# Remodelling a nanobody against Cas2

The nanobody covered a largely hydrophobic stretch of β-strand on the bacterial CRISPR-associated endoribonuclease Cas2, together with the neighbouring helices and loops. All structures and outcomes here were computed, and experiments might show different effects.

Cas2 sequence: MRVFVFFDLPIDTAAQRKEYRLFRKYLVKEGYLMLQESVYAKLVVNDAQAGAAINRLRQHRPPSGLVQVLKVTEKQFATMEFITGARQSHDELDTLEGFVVL

Starting nanobody: EVQLVESGGGLVQPGGSLRLSCAASGFTINSKYLIGWVRRAPGKGEELVAYIAPFKNYTWYADSVKGRFTISADISKNTAYLQMNSLRVEDTAVYYCARFSLHPSSSGGLDYWGQGTLVTVSS

Numbering runs sequentially along each chain, not by an antibody scheme. Initially, the nanobody's Leu34 lay on target Leu33, while its Val38, Leu48 and Phe100 covered target Leu43 and Val45. In CDR2, Tyr51, Tyr58 and Trp60 hydrogen-bonded to the Cas2 backbone. CDR3 set Pro104 against target Phe77 and Met80.

## F100Q and S105E

This mutant was far inferior to the starting baseline by the score and was dropped. Binder Phe100 had rested on target Leu43, whereas Ser105 had no lasting partner. The mutant could not be placed reliably. Polar glutamine may suit the leucine surface poorly, but the glutamate could share the blame.

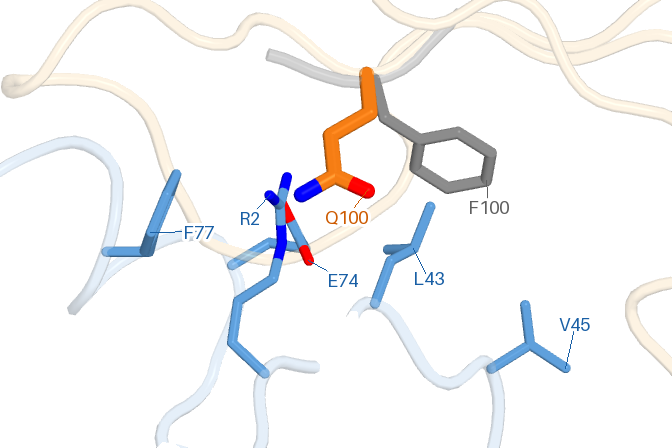
F100Q laid onto the baseline pose, with the old side chain gray, the new one orange, and target residues including Leu43 and Val45 blue. Only one of the repeated predictions is pictured each time, with dashes for its possible hydrogen bonds; the text counts only contacts that most of the models share.

## H103L

Predicted binding was essentially unchanged, and the baseline stayed. The binder's histidine had grazed target Phe77 and His90, and leucine grazed Phe77 and Glu92, apparently burying too little surface to profit from its hydrophobicity.

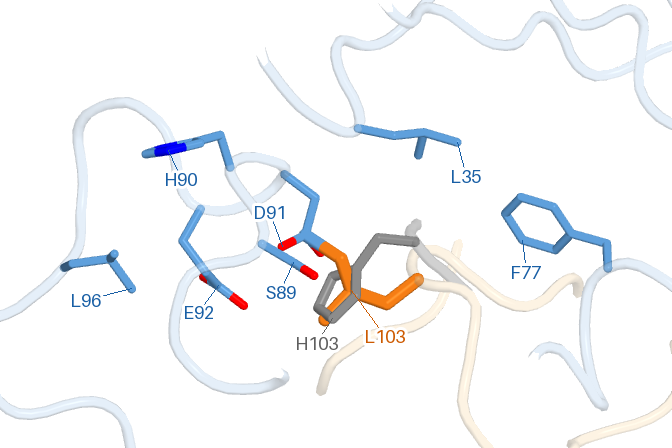
H103L near target Phe77, His90 and Glu92.

## P104Y and S105L

A weaker binder was expected from this pair, so it was discarded. Binder Pro104 had fitted against target Phe77 and Met80, but the mutant had no dependable pose. Two larger side chains may have crowded the loop, or it may have missed proline's rigidity.

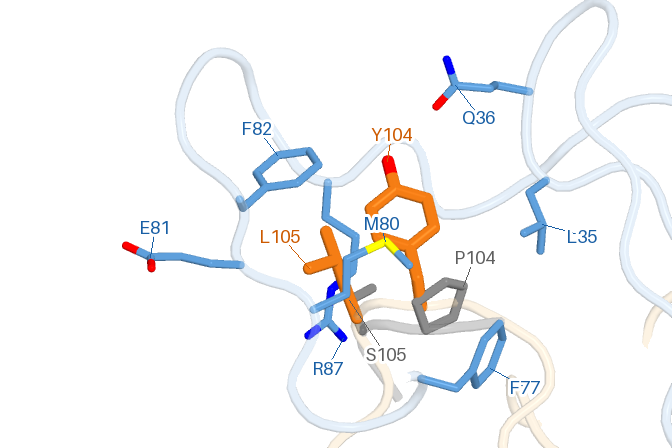
P104Y and S105L with target Phe77, Met80 and Phe82.

## K56Y and G109F

These replacements came out roughly level with the baseline and were not kept. Binder residue 56 moved from target Val100 to target Leu93 and Leu102. The new Phe109 met target Lys75, where glycine had skimmed Glu74 and Ala78. The added aromatic contacts brought no evident net benefit.

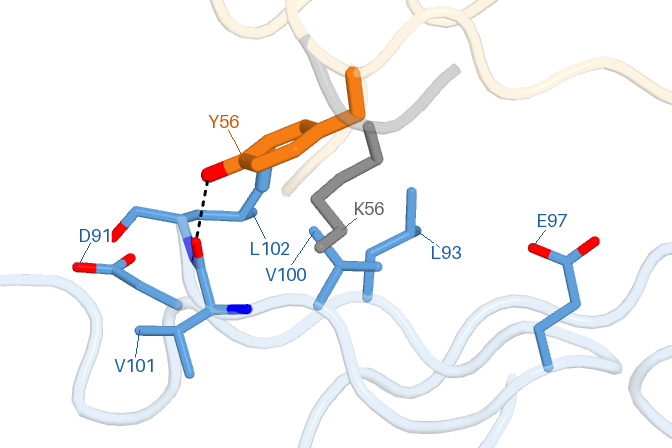
K56Y among target Leu93, Val100 and Leu102.

## K56W and Y58V

By the score, this was another near tie, leaving the baseline in place. Binder Trp56 spread beyond target Val100 onto Cas2's His90, Asp91, Leu93 and Leu102. Binder Val58 met target Leu93 but gave up tyrosine's contact with Leu33 and its hydrogen bond to the Val28 backbone. The pose shifted, and gains may have cancelled losses.

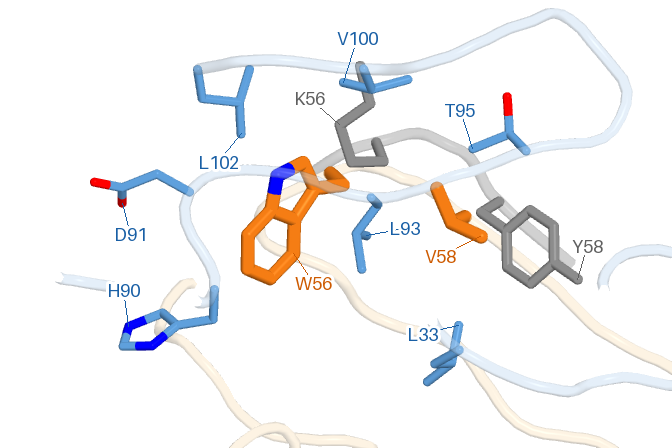
K56W and Y58V with target Leu33, His90, Leu93 and Leu102.

## F55Y and F100Y

The mutant was expected to bind much like the baseline, which was retained. Binder residue 55 traded packing against target Leu96 for a glancing contact with Asp91. Binder Tyr100 kept target Leu43 and also reached Glu74, suggesting that this site had room for a hydroxyl.

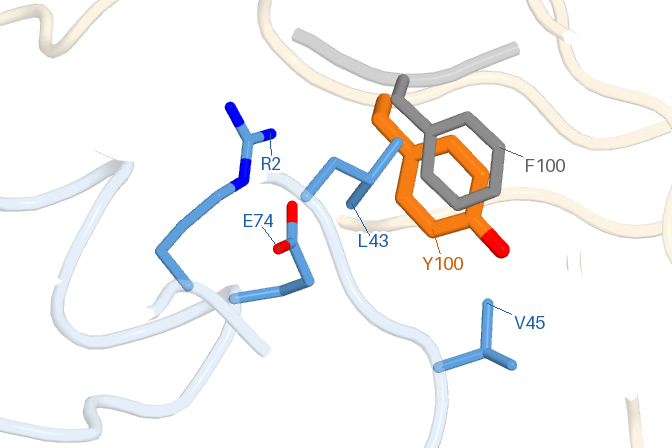
F100Y beside target Leu43 and Glu74.

## S105G

This single replacement was superior by the score and became the baseline. Where serine had lacked a steady contact, the binder's glycine formed main-chain hydrogen bonds with the backbone of target Phe77 and Ala78. Neighbouring Pro104 also gained target Leu35. Glycine's small size and conformational freedom probably let the loop settle against the end of the Cas2 helix.

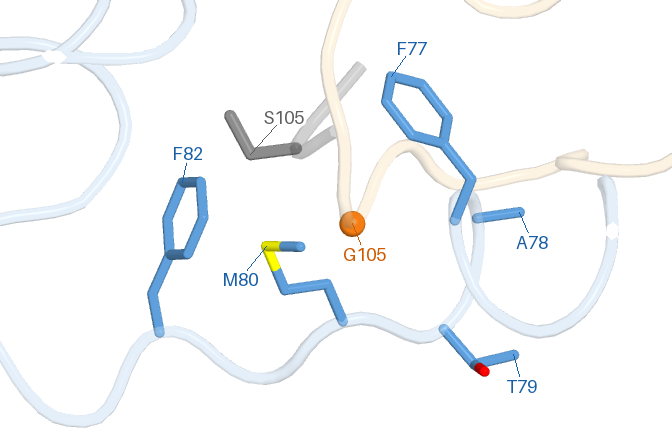
S105G next to target Phe77 and Ala78.

## K32N, F100I, H103R and G109E

Expected to be a much weaker binder, this mutant was rejected. Of the four original residues, only Phe100 had made a firm contact, with target Leu43. No trustworthy pose emerged, so the lost ring could not be separated from the altered charges as a cause.

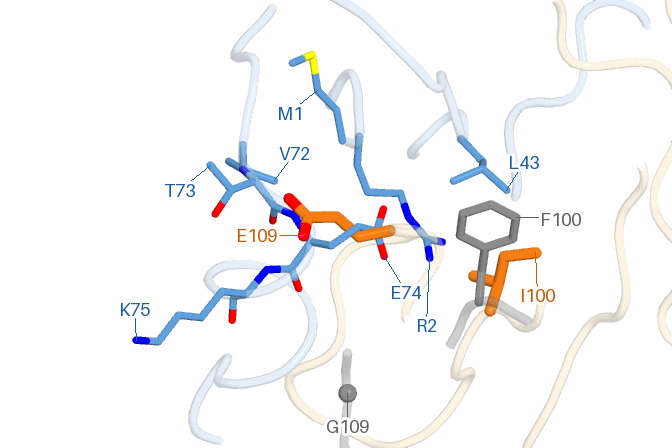
F100I and G109E laid onto the baseline pose, near target Leu43, Glu74 and Lys75.

## S101Q and G105F

The score rated this pair inferior, and neither replacement was kept. Binder Gln101 preserved serine's backbone hydrogen bond to target Arg2 and its contact with Phe77. Binder Phe105 reached target Phe82 and Arg87 but forfeited glycine's main-chain bonds, plausibly the greater cost.

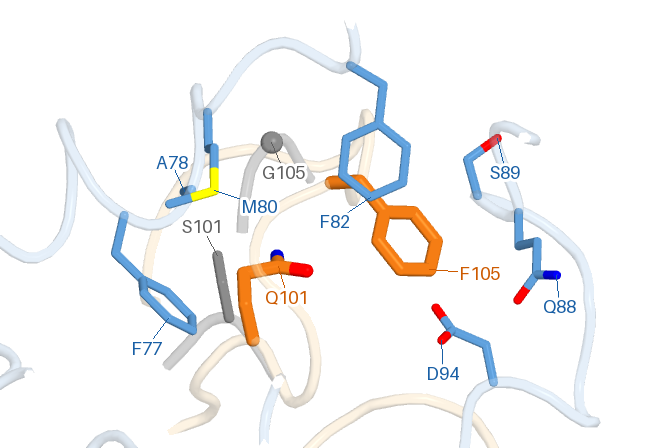
G105F and S101Q with target Phe77, Ala78 and Phe82.

## S101Y and P104Y

The two tyrosines were far inferior by the score, so the baseline stood. Binder Ser101 had bonded through its backbone to target Arg2, and Pro104 had sat among target Leu35, Phe77 and Met80. The mutant found no convincing placement, perhaps because this close-fitting stretch could not accommodate the rings.

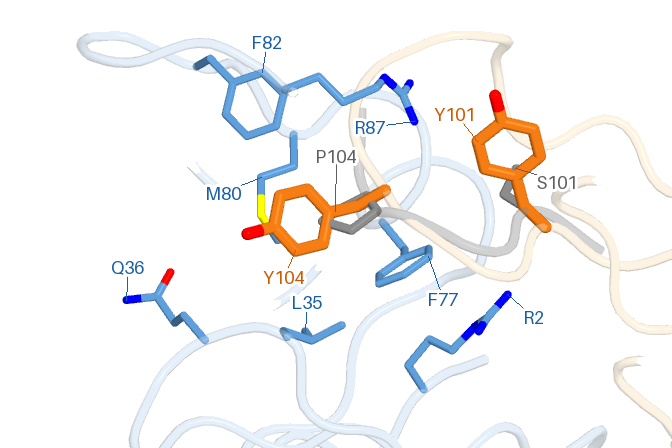
P104Y and S101Y with target Arg2, Leu35, Phe77 and Met80.

## K56L and Y58R

Together these gave what was expected to be a stronger binder, and both joined S105G in the baseline. Binder Lys56 had only brushed target Asp91, whereas leucine nestled against target Leu33 and Leu102. Binder Tyr58 had by now simply leaned on target Leu33; arginine hydrogen-bonded to the backbone of target Val28 and Tyr32 and formed a salt bridge with Asp94. Arginine's several donors suit carbonyl and carboxylate oxygens, although neither replacement was tested alone.

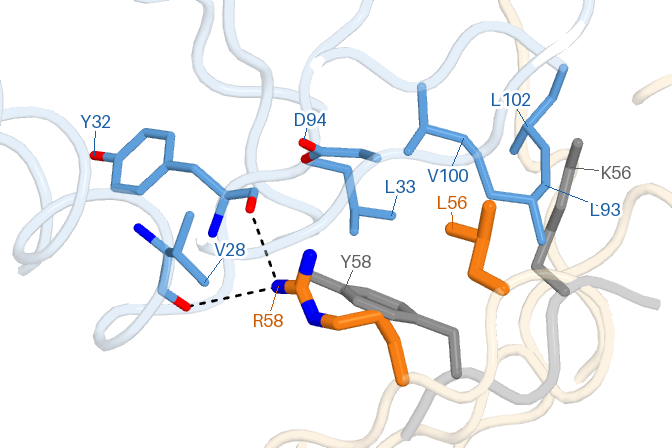
Y58R and K56L with target Val28, Tyr32, Leu33, Asp94 and Leu102.

## L34I, F100Y, H103Y and S107P

This mutant was superior by the score, and all four replacements entered the baseline. Binder Tyr103 lay against target Arg87, where histidine had only skimmed Phe77 and Gln88. In CDR1, Ile34 kept target Leu33 but lost a recently acquired contact with Leu43. Binder Tyr100 stayed on target Leu43, and residue 107 still had no regular partner. A ring beside the arginine or a loop stiffened by proline might have helped, but the credit could not be divided.

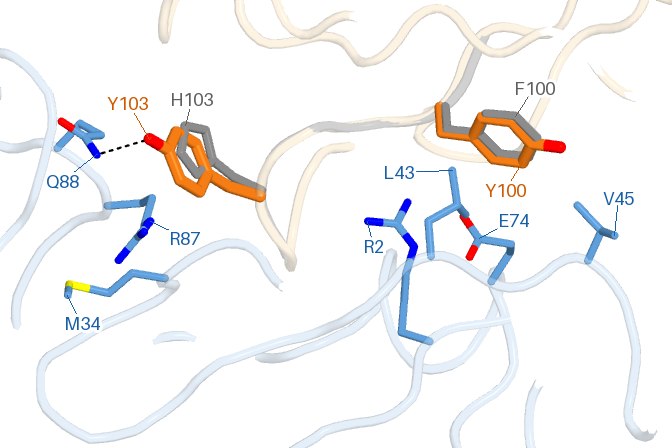
H103Y and F100Y with target Leu43, Glu74 and Arg87.

## G109P

The score hardly moved, and glycine was retained. Proline lost the binder glycine's faint contacts with target Glu74 and Ala78, while binder Ile34 picked up target Leu43 and binder Leu110 met Glu74. Position 109 seemed peripheral to the interface.

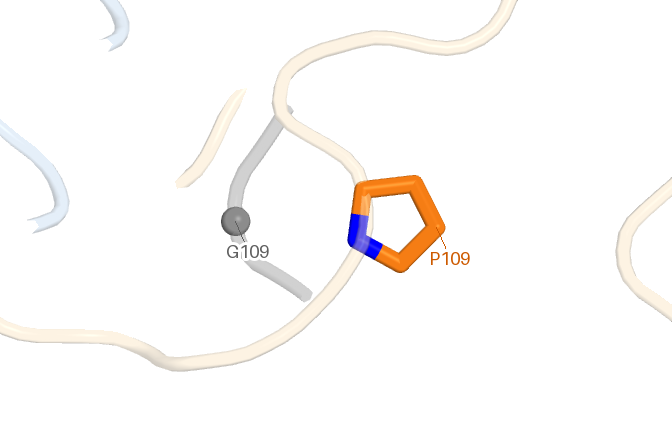
G109P, with the baseline binder laid onto the mutant's pose and no target residue near enough to draw.

## L102P and L110Y

This pair was expected to give a weaker binder and was set aside. Binder residue 102 kept its light contacts with target Arg2, Leu33, Leu35 and Phe77. Binder residue 110 switched from target Lys75 to Glu74, and binder Tyr51 slipped off target Leu33. Proline may have strained the loop, but the contacts did not settle the cause.

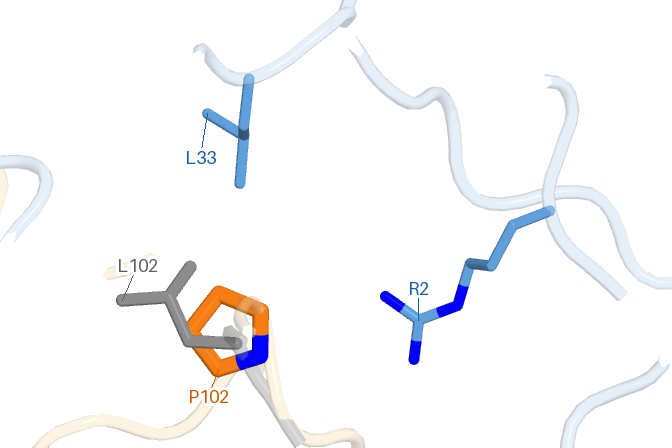
L102P near target Arg2 and Leu33.

## Y100L, P104I, L110M and D111E

By the score, this combination was far inferior, and it was not adopted. Binder Ile104 actually added target Phe4 and Phe82 to proline's partners. Binder Leu100 kept target Leu43 and, like Glu111, pressed against target Glu74. However, binder Met110 lost target Lys75, and the binder's Leu48 and Tyr51 lost their packing against target Val45 and Gly31, respectively. Repulsion between the glutamates, the missing aromatic ring or an altered loop shape may have outweighed the extra contacts.

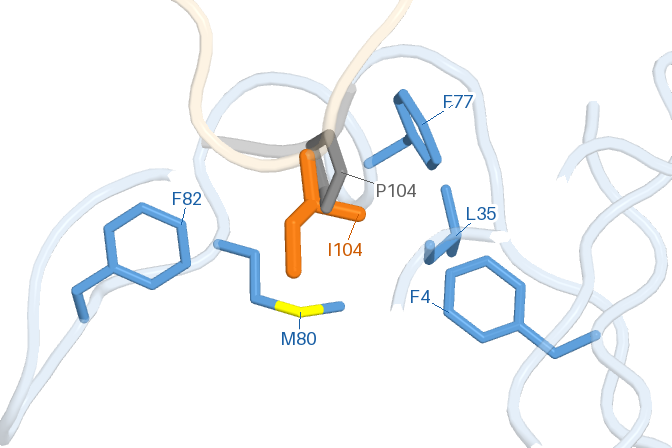
P104I among target Phe4, Leu35, Phe77, Met80 and Phe82.

## K32Y

A much weaker binder was expected from this CDR1 replacement, and lysine stayed. Binder Lys32 had only grazed target Arg87, yet the tyrosine mutant had no reliable pose. So faint a contact did not explain so large a loss.

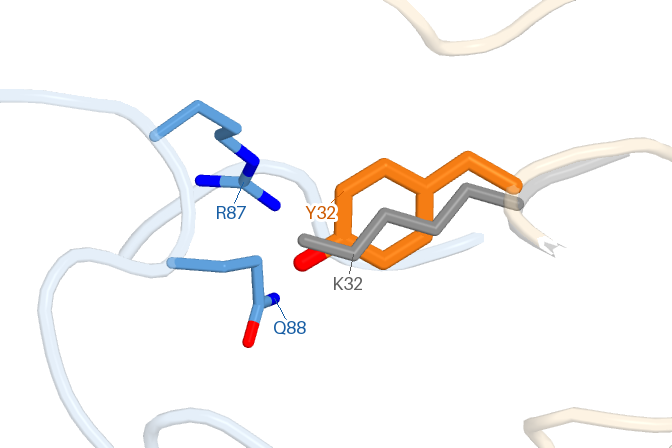
K32Y laid onto the baseline pose, near target Arg87 and Gln88.

## What Cas2 wanted from a binder

The best design carried L34I, K56L, Y58R, F100Y, H103Y, S105G and S107P. It was far superior to the start by the score, and its interface was predicted with confidence.

Final nanobody: EVQLVESGGGLVQPGGSLRLSCAASGFTINSKYIIGWVRRAPGKGEELVAYIAPFLNRTWYADSVKGRFTISADISKNTAYLQMNSLRVEDTAVYYCARYSLYPGSPGGLDYWGQGTLVTVSS

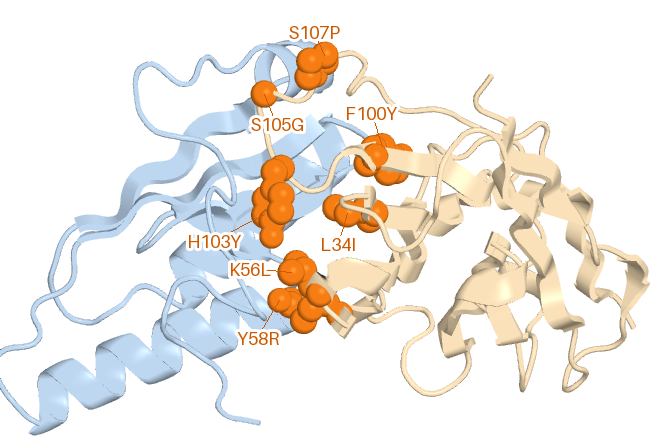
The final complex, with Cas2 pale blue, the nanobody pale orange and the side chains that differ from the start as orange spheres.

The predictions favored a hydrophobic cover over target Leu33, Leu43 and Val45, supplied by binder Ile34, Val38, Leu48 and an aromatic ring at 100. Beside it, they favored hydrogen-bond donors, binder Tyr51, Arg58 and Trp60, facing the target backbone between Val28 and Tyr32. Arg58 helped in company with Leu56, although neither its salt bridge nor the leucine's packing remained among the final contacts.

In CDR3 they favored a close main-chain fit: Ser101 bonded to target Arg2, compact Pro104 against target Leu35, Phe77 and Met80, and Gly105 bonded to the target's Phe77 backbone. That glycine was the only gain traced to a single replacement. Binder Tyr103 and Leu110 added packing against target Arg87 and Lys75, respectively.

The predictions disfavored tyrosine in place of binder Lys32. They also went against every mutant that removed the ring at 100, replaced Pro104 or enlarged residue 105, though those changes always came with others. More contacts alone did not ensure stronger predicted binding.